# A nanobody against an ABM domain, swap by swap

The surface this nanobody covers is made of two helical stretches and the loops beside them, where small hydrophobic side chains lie close to hydrogen-bonding groups. It belongs to an ABM domain-containing protein from Gammaproteobacteria.

Target sequence: MEQVIEMVSFKLIEGTSAQTYIAASEQSQAFVASQPGFLYRSLSHDAASDSWTDVVYWQDMEAAKKAGEQFKSHADCQPLMALIEPNSVDMRHQLIKMSSCNS

Starting nanobody: EVQLVESGGGLVQPGGSLRLSCAASGFTSDDGIYSWVRQAPGKGLEWVATIIEKLGLIDYVDSVKGRFTISRDNAKKSLYLQMNSLRAEDTAVYYCAKREFDEGGKSYRGQGTLVTVSS

This is the structural model for those sequences.
């Protein structure tokens, strides 16, 4: 099965510092890393637009979808989602057609 | 009926201290993202401090670090802001705010309490 990139772009609610969001994201990582098919995750910030992007690589689309269903209800992930500004989320899942990572 | 009610504002001289309180009532859960925000005369809202007990996180805007302390007493369902070494630029209406953790979480803000720092 082809690997999947999950790209989630968003803004934070007013009054959330970068340090607060980074810490919340780190607390969710144990859950995310434990999901079947998890490969890699990175969190990035664009200062010009003040937007954030959480990128997760999955072994296939099924792994990505199953993890997403459980993410919404998991105790370690709920506070993270509460820090995200409603209606600012752009989520995409795309099939990886070329990658330079050989692991 | 959910409510956030601020108190403790007043007139204080520069260098003085005040303690703001916010009583929360009517919420089904005491968990959430608790914040203080303020609005100076003629200006927009400015975030001041946030406490998220579930994550063990406390954060402040740079201009108040070392001078203000946010805290919460869950038994009293109250949020506090201890303000020390007050400056004229701290003059504002201070609002207590809460955002719930639920999917689609709601945000609530009180009516505000006025803090005036003046000689």
């Amino acid at each position: 099965m082809e690997q999947v990139i999950e790209m989630v772009s968003f803004k934070l609610i007013e009054g959330t510092s970068a340090q607060t969001y980074i810490a919340a994201s780190e607390q969710s990582q144990a859950f995310v890393a434990s999901q079947p098919g998890f490969l890699y995750r990175s969190l990035s910030h664009d200062a010009a637009s003040d937007s954030w992007t959480d990128v997760v690589y999955w072994q296939d689309m099924e792994a990505a979808k199953k993890a997403g269903e459980q993410f919404k209800s998991h105790a370690d992930c709920q506070p993270l989602m509460a820090l995200i500004e409603p209606n600012s989320v752009d989520m995409r899942h795309q099939l990886i057609k070329m990658s330079s990572c050989n692991s | 009926e959910v409510q956030l009610v601020e108190s403790g504002g007043g007139l204080v001289q520069p260098g003085g201290s005040l303690r703001l309180s916010c009583a929360a009532s009517g919420f089904t859960s005491d968990d959430g993202i608790y914040s203080w925000v303020r609005q100076a005369p003629g200006k927009g809202l400015e975030w001041v401090a946030t406490i998220i007990e579930k994550l063990g996180l406390i954060d402040y805007v740079d201009s108040v670090k070392g001078r203000f302390t946010i805290s919460r007493d869950n038994a009293k369902k109250s949020l506090y802001l201890q303000m020390n070494s007050l400056r004229a630029e701290d003059t504002a209406v201070y609002y207590c705010a809460k955002r719930e953790f639920d999917e689609g979480g709601k945000s609530y803000r009180g009516q505000g309490t006025l803090v005036t720092v003046s000689s």

Every structure and change in binding described here comes from computation, with nothing measured at the bench. Swaps are always in the nanobody, and each mutant is built on the best design so far and compared with it.

## The loops around the target's Pro79 and Ala82

What happens with serine in place of Ile33 and tyrosine in place of Phe101? Ile33, in CDR1, rests against the target's Ala82 and Leu83, and Phe101, in CDR3, against its Pro79 and Ala82.

Prediction: The calculation strongly disfavors the pair. The mutant cannot be placed reliably on the target. Small, polar serine may leave a hydrophobic patch uncovered, though this mutant alone cannot separate the swaps.

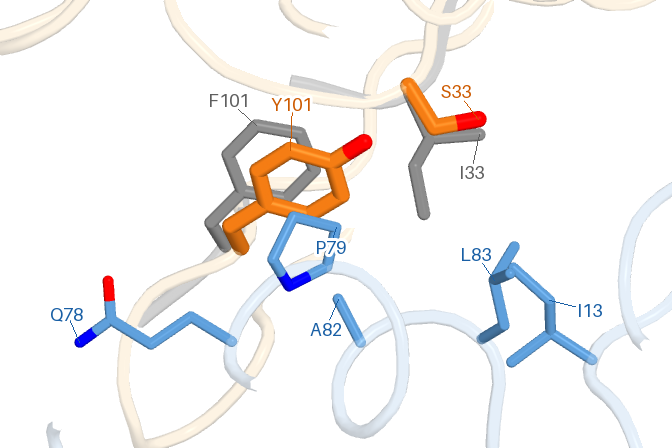
Serine at 33 and tyrosine at 101, overlaid on the earlier pose near target Pro79, Ala82 and Leu83, with old side chains gray, new ones orange and target residues blue. Each close-up shows one of several predicted models, with close polar atoms joined by dashes; the discussion ignores those that don't recur across predictions.

How does glycine fare in place of Lys54, a CDR2 residue that leans on the target's Pro79?

Prediction: It is disfavored, and no dependable pose emerges. Glycine removes the side chain and frees the backbone, which may loosen the loop.

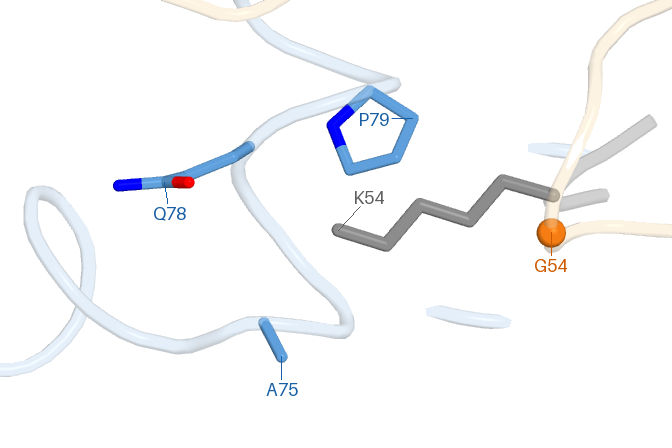
Glycine in place of Lys54, near target Ala75, Gln78 and Pro79.

What about tyrosine in place of Lys54, with methionine in place of Arg99? While Lys54 meets the target's Pro79, Arg99 in CDR3 touches target Ile13 and Pro86 and hydrogen-bonds to the backbone of Ala82 and Ile84.

Prediction: This mutant is disfavored too, and its placement is uncertain. Methionine cannot donate arginine's hydrogen bonds, but the cost could come from either swap.

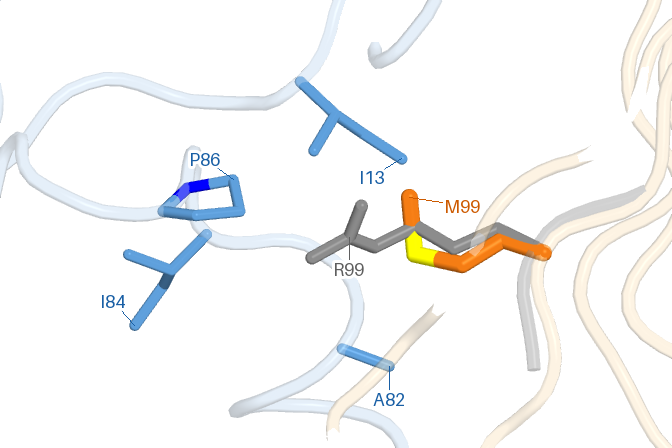
Methionine in place of Arg99, overlaid on the earlier pose near target Ile13, Ala82, Ile84 and Pro86.

What does tyrosine in place of Phe101 do alone? It adds a hydroxyl to the ring lying on the target's Pro79 and Ala82.

Prediction: The calculation is indifferent, so phenylalanine stays. Tyrosine keeps Pro79 but loses Ala82. Elsewhere, the nanobody's Trp47 gains target Ser17, while its Leu57 and Arg99 lose target Thr20 and Pro86, respectively. This tolerance points to serine at 33 as the likely problem in the first mutant.

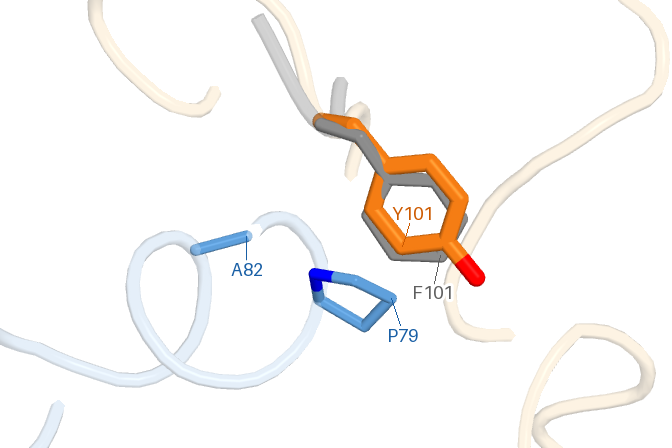
Tyrosine in place of Phe101, beside target Pro79 and Ala82.

## The flank of CDR3 and the contacts of CDR1 and CDR2

Does glutamate in place of Ser107 matter? This CDR3 serine has no lasting contact with the target.

Prediction: The swap is neither favored nor disfavored, and is not kept. Glutamate also stays clear of the target, which probably explains the result, although the nanobody's Arg99 slips off target Pro86.

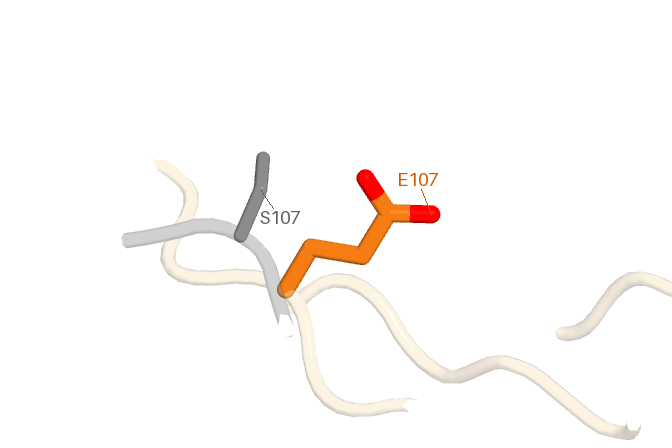
Glutamate in place of Ser107, with no target residue close enough to show.

What follows from leucine in place of Asp59? This CDR2 aspartate hydrogen-bonds to the target's Ser17 and Thr20.

Prediction: Leucine is heavily disfavored, with no trustworthy pose. It is similar in size to aspartate, but its hydrocarbon side chain presumably leaves those polar partners unsatisfied.

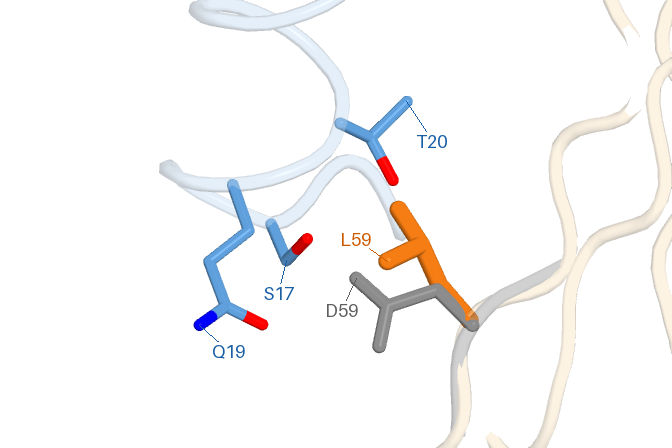
Leucine in place of Asp59, overlaid on the earlier pose near target Ser17, Gln19 and Thr20.

How about threonine in place of Ile33, with phenylalanine in place of Lys54? The isoleucine covers the target's Ala82 and Leu83, and the lysine its Pro79.

Prediction: The calculation disfavors this mutant by a wide margin and cannot settle on a pose. Threonine is branched like isoleucine but smaller and more polar, so it may cover the patch poorly. The bulky phenylalanine could also contribute.

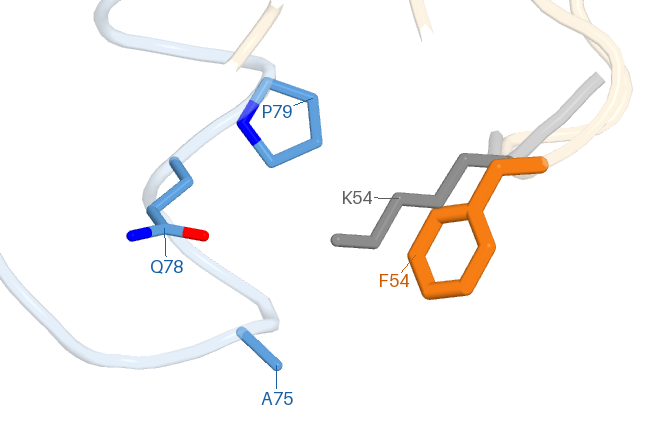
Phenylalanine in place of Lys54, overlaid on the earlier pose near target Ala75, Gln78 and Pro79.

And glutamate in place of Ile33, with aspartate in place of Glu100? Ile33 sits on the target's Ala82 and Leu83, whereas Glu100 in CDR3 only grazes Ala82.

Prediction: The pair is strongly disfavored, leaving no reliable contacts to read. Burying a charge against hydrophobic side chains is a plausible cause, though the swap at 100 is not ruled out.

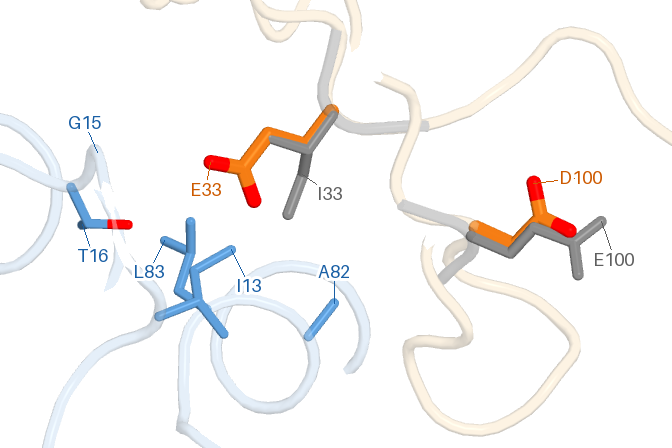
Glutamate at 33 and aspartate at 100, overlaid on the earlier pose near target Ile13, Ala82 and Leu83.

What does asparagine do in place of Asp59? It puts a neutral amide where the carboxylate bonds to the target's Ser17 and Thr20.

Prediction: Even this small change is sharply disfavored, and the pose becomes uncertain. Shape and polarity seem insufficient here. The site may need the charge, or both oxygens as hydrogen-bond acceptors.

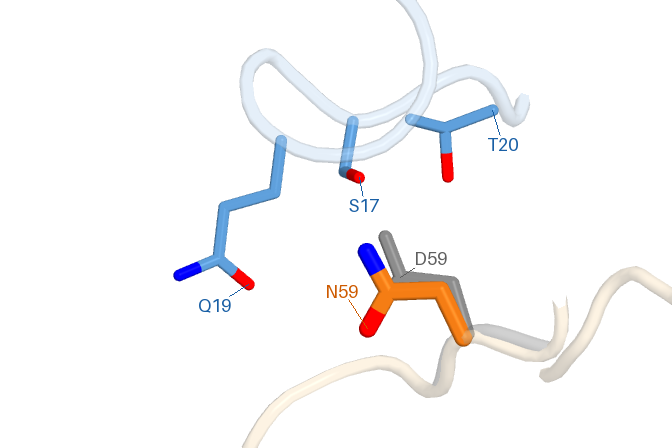
Asparagine in place of Asp59, overlaid on the earlier pose near target Ser17, Gln19 and Thr20.

## Where CDR3 and CDR2 meet the helices

How does lysine perform in place of Arg99? The arginine lies against the target's Ile13 and Pro86 and bonds to its backbone at Ala82 and Ile84.

Prediction: The two come out about level, and arginine stays. Lysine touches target Ile13 and Ala82 without the backbone bonds, suggesting that these are dispensable, at least when a long, positive side chain remains.

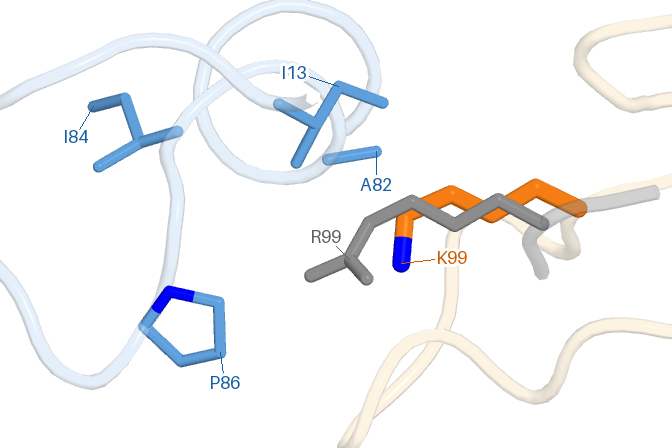
Lysine in place of Arg99, near target Ile13, Ala82, Ile84 and Pro86.

What is the effect of glutamate in place of Phe101, the ring over the target's Pro79 and Ala82?

Prediction: The calculation strongly disfavors it and finds no convincing pose. Since tyrosine is tolerated, this nonpolar spot seems to suit an aromatic ring much better than a carboxylate.

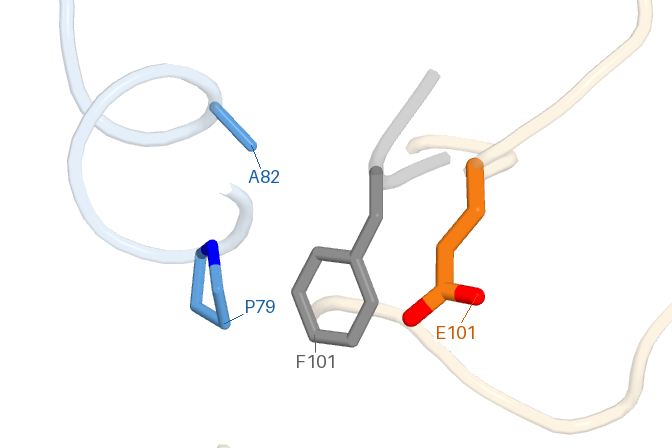
Glutamate in place of Phe101, overlaid on the earlier pose beside target Pro79 and Ala82.

What comes of glutamate in place of Asp59, plus threonine in place of Arg99? Asp59 bonds to the target's Ser17 and Thr20, and Arg99 reaches its Ile13, Ala82, Ile84 and Pro86.

Prediction: Together they are heavily disfavored, with no clear placement. Glutamate's extra carbon may push the carboxylate out of position, and threonine lacks arginine's reach. Either could be responsible.

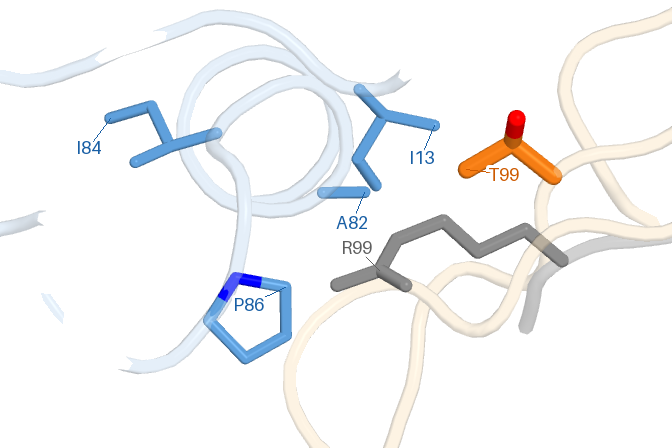
Threonine in place of Arg99, near target Ile13, Ala82, Ile84 and Pro86.

What about asparagine in place of Leu55? This CDR2 leucine nestles among the target's Ala24, Gln27 and Pro79, with a backbone hydrogen bond to Gln27.

Prediction: Asparagine is strongly disfavored, and the complex is poorly defined. Leucine bridges both helical stretches, and a polar amide probably cannot replace that hydrophobic packing.

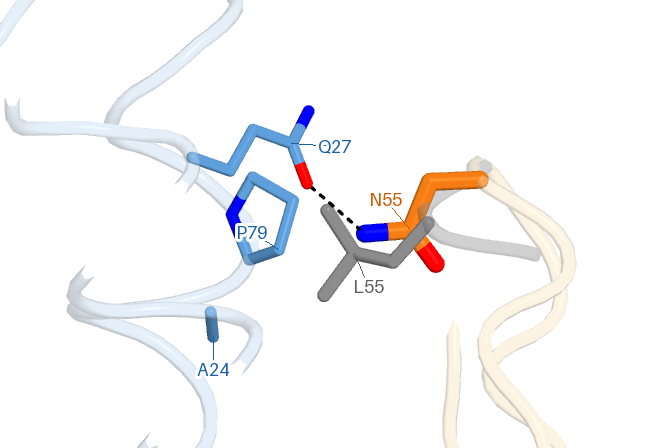
Asparagine in place of Leu55, near target Ala24, Gln27 and Pro79.

## Around the rim of the site

How does the design respond to valine in place of Lys54 and glycine in place of Asp102? Lys54 rests on the target's Pro79, while Asp102 in CDR3 makes no consistent contact.

Prediction: The calculation favors this mutant, which becomes the best design so far. Val54 only brushes Pro79, but Gly102 forms a backbone-to-backbone hydrogen bond with target Gln78. The nanobody's Phe101 also reaches Gln78, while its Arg99 loses target Pro86. Glycine's flexibility may let CDR3 approach the helix, though neither swap is tested alone.

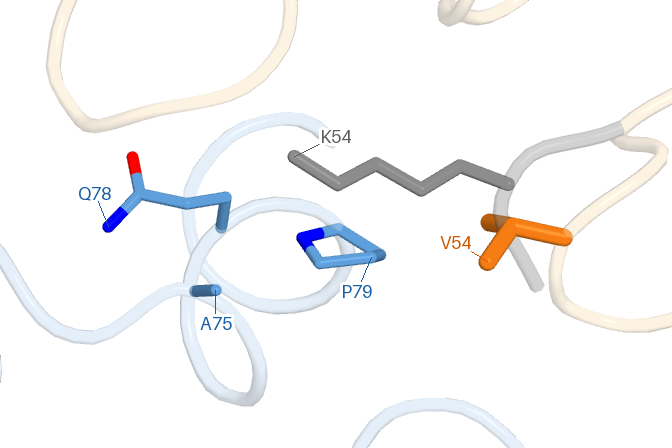
Valine in place of Lys54, near target Ala75, Gln78 and Pro79.

With Val54 and Gly102 carried forward, what does threonine do in place of Ser107, which still has no regular partner on the target?

Prediction: Essentially nothing changes, so serine stays. Like glutamate, threonine finds no steady contact, consistent with a position outside the interface.

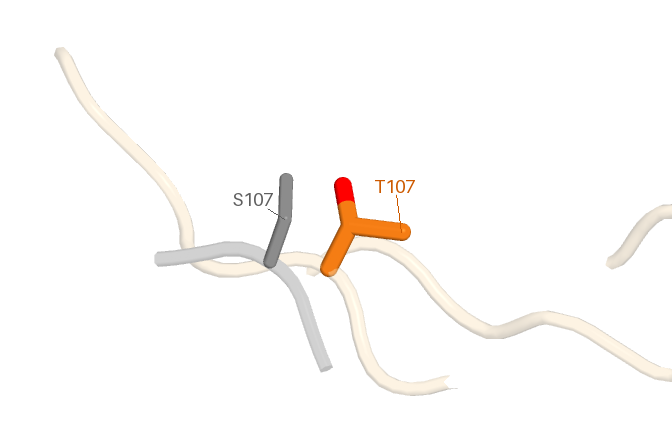
Threonine in place of Ser107, with no target residue near enough to draw.

What happens with tryptophan in place of Tyr34, a CDR1 residue with no stable target contact?

Prediction: Tryptophan is favored and joins the best design so far. It makes no stable contact either, so the contacts do not explain the gain. The larger ring might support the neighboring loops.

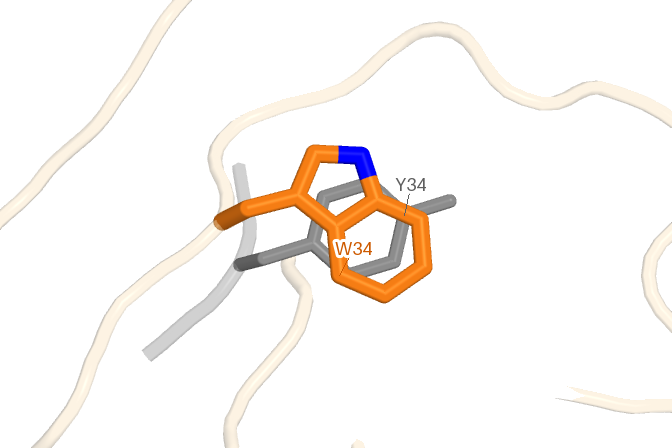
Tryptophan in place of Tyr34, with no target residue close enough to appear.

What about glutamine in place of Leu57, with isoleucine in place of Glu103? At this stage Leu57 in CDR2 touches the target's Gln19 and Thr20, and Glu103 in CDR3 its Met81.

Prediction: The calculation favors the pair, and both are kept. Gln57 retains leucine's contacts, adds target Ala23 and hydrogen-bonds to Thr20. Ile103 lies against target Lys72 as well as Met81. The nanobody's Trp47 and Ile52 pick up target Glu14 and Leu83, respectively, while its Arg99 loses target Ile13. The new hydrogen bond and a hydrophobic partner for methionine may each help, but their shares are unknown.

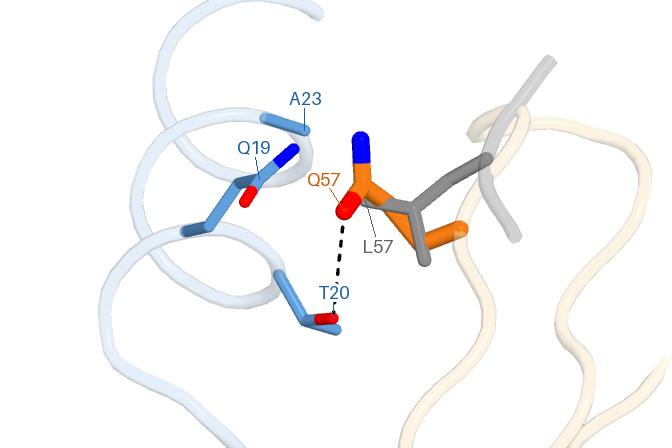
Glutamine in place of Leu57, beside target Gln19, Thr20 and Ala23.

## The whole interface

The best design overall carries Trp34, Val54, Gln57, Gly102 and Ile103. The calculation strongly favors it over the starting nanobody and models its interface with confidence.

Final nanobody: EVQLVESGGGLVQPGGSLRLSCAASGFTSDDGIWSWVRQAPGKGLEWVATIIEVLGQIDYVDSVKGRFTISRDNAKKSLYLQMNSLRAEDTAVYYCAKREFGIGGKSYRGQGTLVTVSS

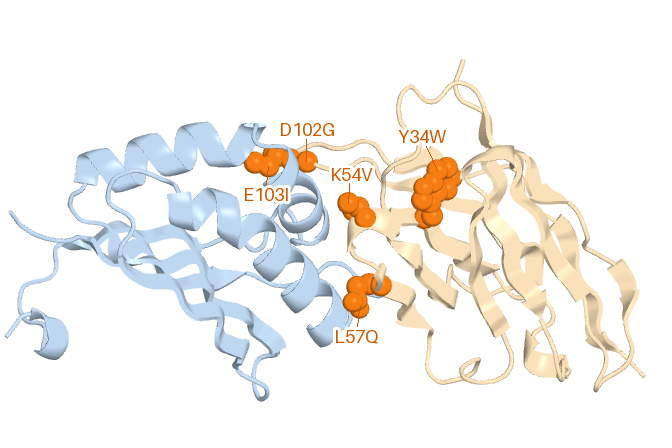
The final complex, with the target pale blue, the nanobody pale orange and side chains that differ from the start as orange spheres.

The predictions favor a hydrophobic center: Ile33 and Ile52 at the target's Ala82 and Leu83 patch, Leu55 between the helices, and an aromatic ring at 101 over target Pro79. Beside that center they favor aspartate at 59, hydrogen-bonded to target Ser17 and Thr20. Position 99 accepts arginine or lysine.

At the rim, the favored swaps come in pairs: valine at 54 with glycine at 102, and a hydrogen-bonding glutamine at 57 with a hydrophobic isoleucine at 103. Tryptophan at 34 is favored without any steady target contact.

The predictions argue against glycine at 54, asparagine at 55, glutamate at 101 and giving up the aspartate at 59. Polar or charged side chains at 33 also look best avoided, although each appears only alongside another swap.